Fifteen trials on a minibinder for CheW

The target is the CheW protein from Rhodomicrobium, possibly one domain of it.

Target sequence: MADQTHYVTLGVAGGLFAVPVESVQQILEIQPIAAMPNAPADFIGLIDVRGQNVPVIDLRAKLALPAAADTQNTRIIVLDVAVGGVTRRFALKTDQVFEVTGLDEGALEPPPDLGARWRADCVAGVGRRAGAFVTVLDLDQLFLADALASDGAVETQHIS

Starting binder sequence: PKFTEEEFEEAEKLFNKLLLALLTGDRKDFKKYFKKLTNLLFKDDDDPDDRKEFKDFFEKVFKNGDYNLKAVKKFFYKFIRKRQ

Everything that follows, structures and outcomes alike, was computed by a model, and nothing was measured at the bench.

The first trial took the starting design as its baseline and made the mutation E5K. E5 sat near the beginning of the binder's helix 1 and had no steady contact with the target. In our computational screen, E5K was predicted to leave binding unchanged. K5 found no steady partner on the target either. Swapping a negative charge for a positive one probably mattered little at a site that touched nothing. The baseline stayed as it was.

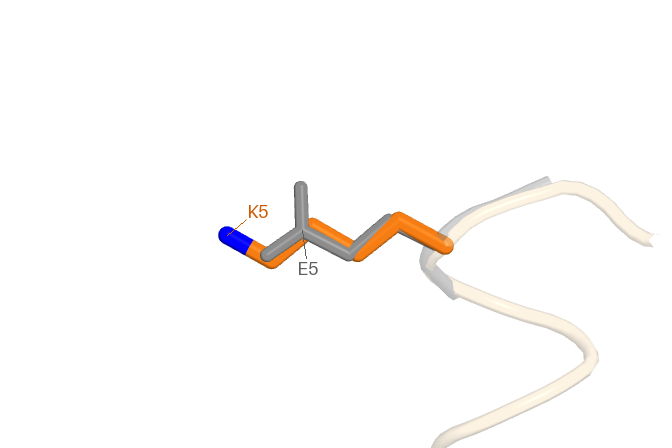
Close-up of E5K, with the old side chain in gray, the new one in orange and no target residue close enough to be drawn; in later close-ups the target's residues are blue. These views use one predicted model apiece and draw its polar contacts as dashes; some don't hold up in repeat predictions, and the text doesn't count them.

The second trial was L69M, on the binder's helix 4. L69 lay against the target's V21. Scored L69M. Predicted verdict: gain. M69 kept V21 and also reached the target's E22, while the binder's Y77 now rested against the target's H6. A likely reason is that methionine, longer and more flexible than leucine, could cover more of the surface. L69M was carried forward into the new baseline.

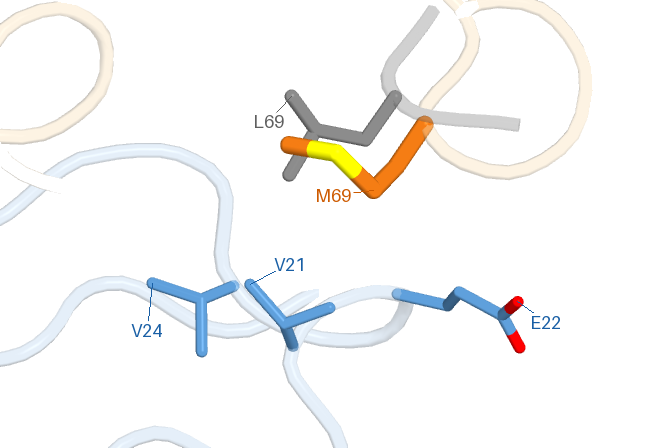
Close-up of L69M, with the target's V21, E22 and V24 drawn.

The third trial joined two mutations, N16D/K70L. On helix 1, N16 hydrogen-bonded to the target's H6 and lay against its V100. On helix 4, K70 made only a slight contact with the target's E22. It would seem that N16D/K70L leaves predicted affinity for the target where it was. D16 held on to both H6 and V100, but L70 had no steady contact. Elsewhere the binder's K73 and Y77 let go of H6, while E12 picked up M1 and K73 settled against E22. Those gains and losses may have offset each other, though the trial can't separate the two mutations. The baseline, still with N16 and K70, went on.

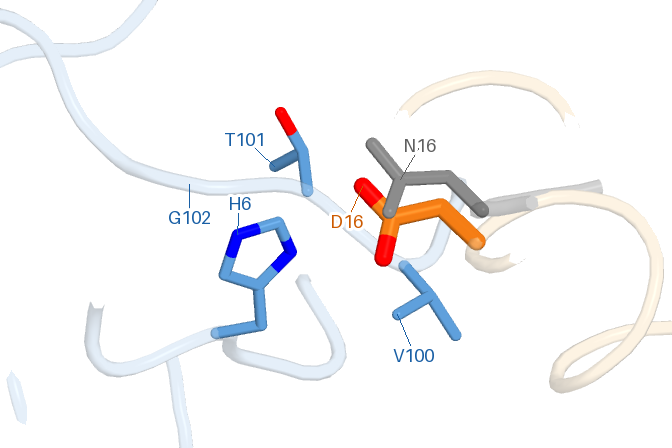
Close-up of N16D, with the target's H6, V100, T101 and G102 drawn.

The fourth trial was L41M, on helix 2 of the binder. L41 had no steady contact with the target. In our computational screen, L41M was predicted to leave binding unchanged. M41 made no steady contact either. One greasy side chain had replaced another away from the interface, so a flat result is unsurprising. The baseline was kept.

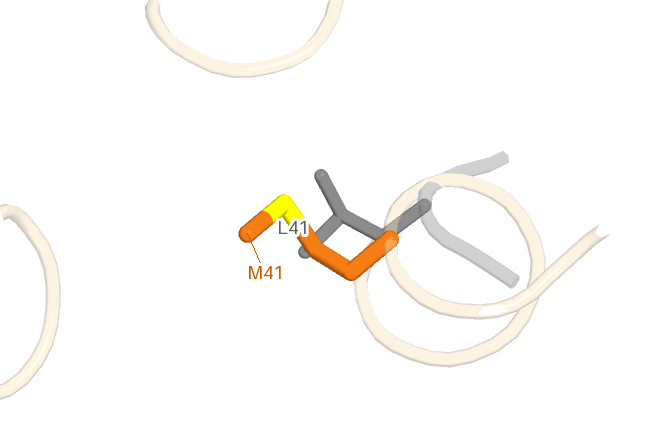
Close-up of L41M, with no target residue close enough to be drawn.

The fifth trial was F76Y, on helix 4. F76 had no steady contact with the target. Scored F76Y. Predicted verdict: loss. Y76 did gain a contact, lying against the target's M1. But three hydrogen bonds elsewhere disappeared: those from the binder's E12 and K73 to H6, and the one from Y67 to the backbone of Q25. Perhaps F76 served the binder's own packing, where an added polar hydroxyl would be unwelcome, but the contacts don't prove it. F76 stayed in the baseline.

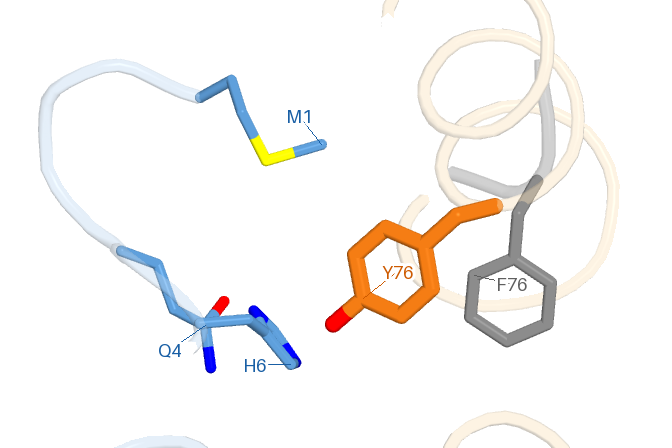
Close-up of F76Y, with the target's M1, Q4 and H6 drawn.

The sixth trial was E12N, on helix 1. E12 made a hydrogen bond to the target's H6. It would seem that E12N leaves predicted affinity for the target where it was. N12 had no steady contact, so the bond was gone. Asparagine is shorter than glutamate and carries no charge, which may be why it lost touch. The flat result suggests that this bond contributed little to the prediction. E12 remained in the baseline.

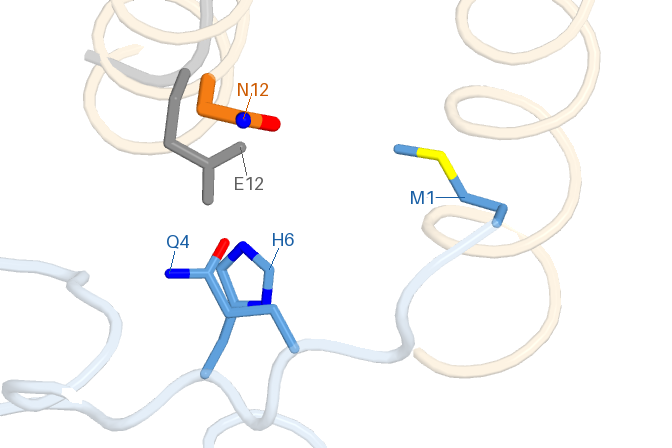
Close-up of E12N, with the target's M1, Q4 and H6 drawn.

The seventh trial was I80L, towards the end of helix 4. I80 rested against the target's M1. In our computational screen, I80L was predicted to leave binding unchanged. L80 rested against M1 as well, although E12 lost its hydrogen bond to H6. Isoleucine and leucine are equally greasy and the same size, so either could plausibly serve beside a methionine. The baseline kept I80.

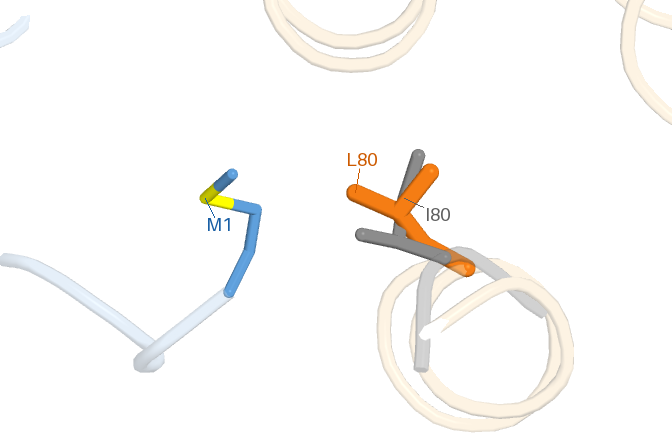
Close-up of I80L, with the target's M1 drawn.

The eighth trial was Y77F, also on helix 4. Y77 lay against the target's D3 and H6 and hydrogen-bonded to H6. Scored Y77F. Predicted verdict: neutral. F77 had only a faint contact with M1 and A2. K73 lost its hydrogen bond to H6, while E12 gained packing on M1. Phenylalanine lacks tyrosine's hydroxyl, which fits the lost bond at this position, but the contacts don't explain why the prediction held steady. Y77 stayed.

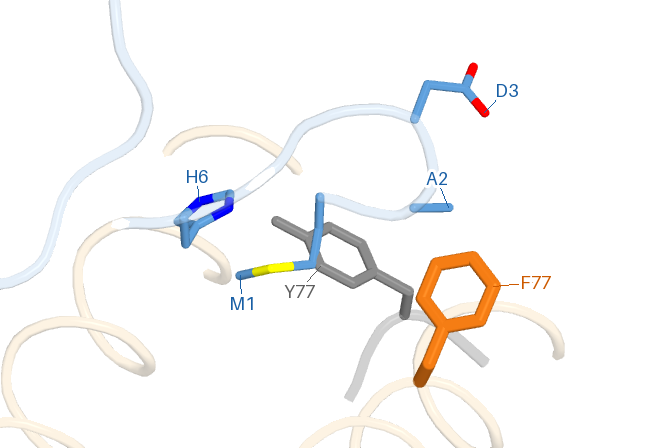
Close-up of Y77F, with the target's M1, A2, D3 and H6 drawn.

The ninth trial was a pair on helix 1, E5K/N16G. E5 still touched nothing on the target, while N16 hydrogen-bonded to H6 and lay against V100. It would seem that E5K/N16G leaves predicted affinity for the target higher. K5 again had no steady contact, and G16 kept only a trace of V100. The new contacts came from neighbors: E12 packed on Q4, F15 packed on H6, and the side chain of Y77 hydrogen-bonded to the backbone of Q4. Glycine has no side chain, so it may have made room for these contacts. E5K alone had been flat on the starting design, which points towards N16G, but N16G was never tried alone. Both mutations were carried forward.

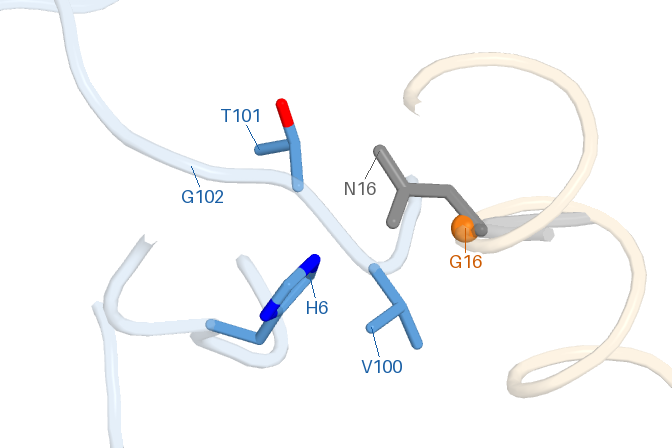
Close-up of N16G, with the target's H6, V100, T101 and G102 drawn.

The tenth trial was K55V/K73Y. K55, on helix 3, had no steady contact. K73, on helix 4, was busy: its side chain hydrogen-bonded to the backbone of Q4 and to H6, packed on H6, and formed a salt bridge with E22. In our computational screen, K55V/K73Y was predicted to weaken binding. V55 touched nothing. Y73 hydrogen-bonded to the backbones of Q4 and T5 and packed on H6 and V21, and the binder's G65 gained a hydrogen bond from its own backbone to R50. The salt bridge was gone, since tyrosine has no positive charge. Its bulky ring may also have suited the site poorly. The pair was dropped.

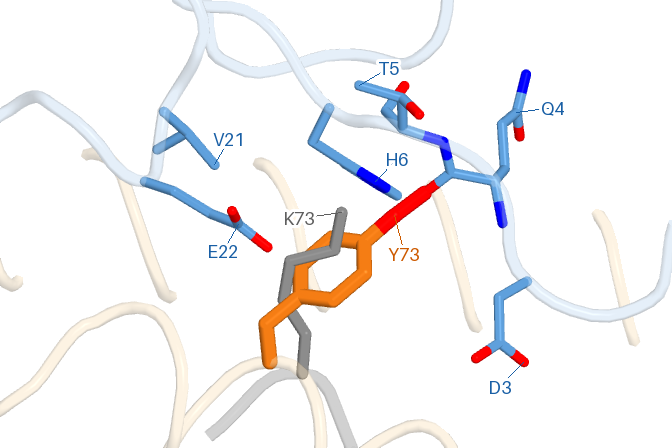
Close-up of K73Y from the K55V/K73Y pair, with the target's D3, Q4, T5, H6, V21 and E22 drawn.

The eleventh trial was K73Y alone, starting from the same K73 contacts with Q4, H6 and E22. Scored K73Y. Predicted verdict: loss. Y73 again bonded to the backbones of Q4 and T5 and packed on H6, but the salt bridge to E22 was absent and E12 no longer packed on Q4. So K73Y was enough for a predicted loss without K55V. The same inference about the bulky ring applies. K73 stayed.

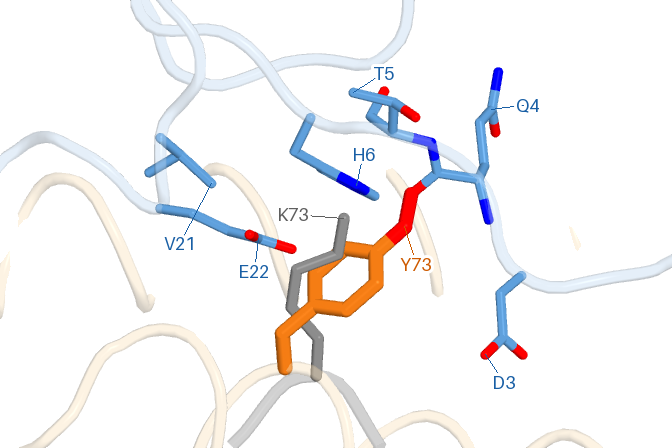
Close-up of K73Y made alone, with the target's D3, Q4, T5, H6, V21 and E22 drawn.

The twelfth trial was Y33W/N64T. Y33 on helix 2 and N64 on helix 3 both lacked steady contact with the target. It would seem that Y33W/N64T leaves predicted affinity for the target where it was. W33 and T64 touched nothing steadily either, which probably accounts for the result. The baseline didn't change.

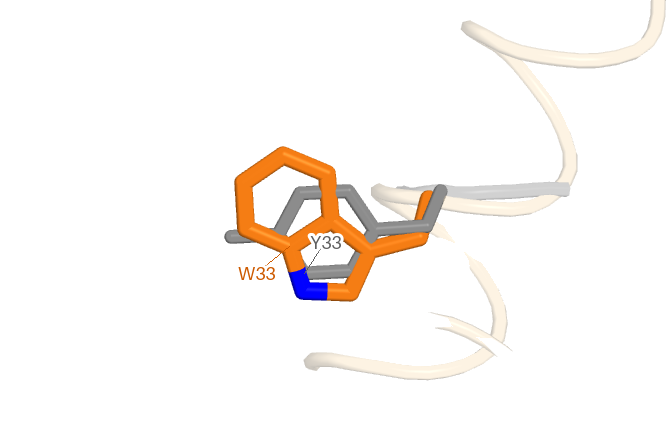
Close-up of Y33W, with no target residue close enough to be drawn.

The thirteenth trial was E12D/K73Y. E12 packed on Q4 and hydrogen-bonded to H6, while K73 held its contacts with Q4, H6 and E22. In our computational screen, E12D/K73Y was predicted to weaken binding. D12 kept the bond to H6 but not the packing on Q4. Y73 bonded to H6, through both its side chain and its backbone, and packed on H6 and V21. G65 again bonded to R50 through its own backbone. K73Y had already scored worse alone, so the loss needn't be blamed on E12D. Neither mutation was kept.

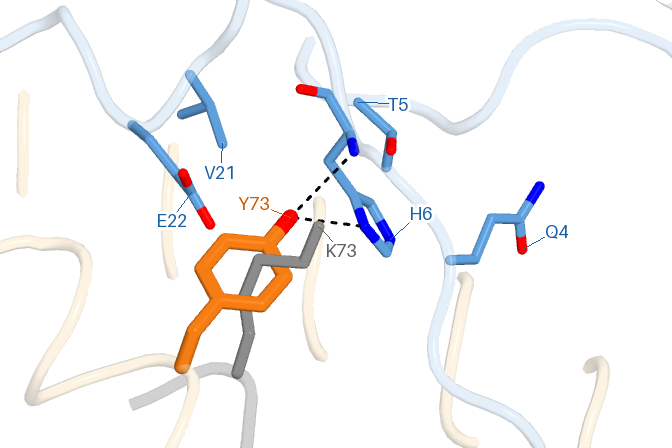
Close-up of K73Y from the E12D/K73Y pair, with the target's Q4, T5, H6, V21 and E22 drawn.

The fourteenth trial was F76Y, now on the newer baseline. F76 still had no steady contact with the target. Scored F76Y. Predicted verdict: loss. Y76 packed on H6 and R81 packed on Q4, but E12 let go of Q4, and K73 lost both its hydrogen bond to H6 and its packing there. Tyrosine's extra hydroxyl may have disturbed the surroundings, as suggested before. F76 stayed.

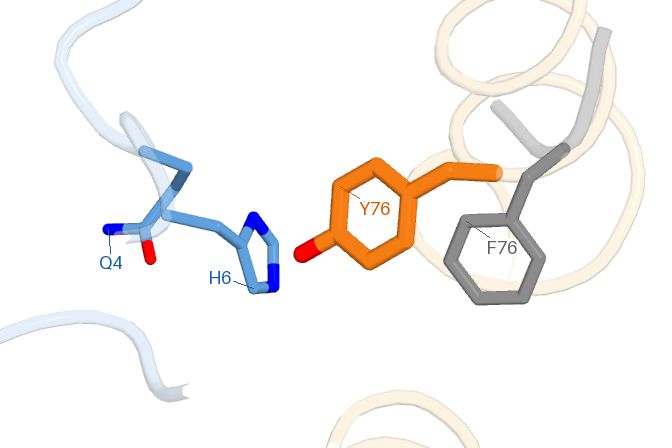
Close-up of F76Y on the newer baseline, with the target's Q4 and H6 drawn.

The fifteenth trial was K73T, replacing the lysine that contacted Q4, H6 and E22. It would seem that K73T leaves predicted affinity for the target where it was. T73 kept only a hydrogen bond to E22. E12 lost Q4, while L19 gained packing on V21 and G65 bonded to R50 through its backbone. Threonine also lacks the charge for a salt bridge, so losing that bridge can't by itself explain why tyrosine fared worse. Tyrosine's bulk remains a possible reason. The baseline kept K73.

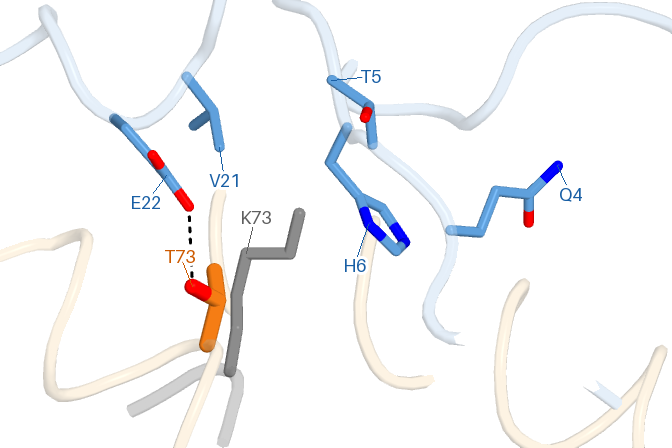
Close-up of K73T, with the target's Q4, T5, H6, V21 and E22 drawn.

The overall best was therefore the design from the ninth trial, carrying E5K, N16G and L69M, and it was predicted to bind better than the start.

Final binder sequence: PKFTKEEFEEAEKLFGKLLLALLTGDRKDFKKYFKKLTNLLFKDDDDPDDRKEFKDFFEKVFKNGDYNMKAVKKFFYKFIRKRQ

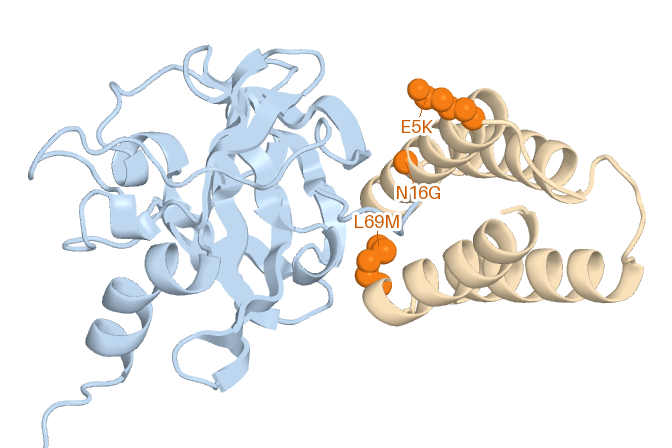
The whole final complex, with the target in pale blue, the binder in pale orange and the side chains that differ from the start shown as orange spheres.

So what does this target want from a binder? The predictions favor two helices working together. On helix 1, greasy side chains suit a greasy patch: L19 and L20 pack on V100, and L23 on V24 and I27. None of those three was mutated, so their importance is inferred from contacts alone. Position 16, beside them, appears to favor something small, though the glycine was only tried alongside E5K. At position 12, glutamate reaches Q4 and H6, but asparagine did as well on an earlier baseline.

On helix 4, position 69 favors a long, flexible, greasy side chain, and methionine was predicted to beat leucine there. Position 73 accepts lysine, which can pair with E22, or the small, polar threonine; avoid tyrosine, which scored worse in all three of its trials. Position 77 suits an aromatic ring, and the hydroxyl looked optional when it was tested. Keep phenylalanine at 76, because tyrosine was predicted to weaken binding on two different baselines even as it gained contacts of its own. A new contact, then, is no guarantee of a better design. Finally, expect little from mutations at positions that don't touch the target, such as 5 and 41, where the single changes were flat.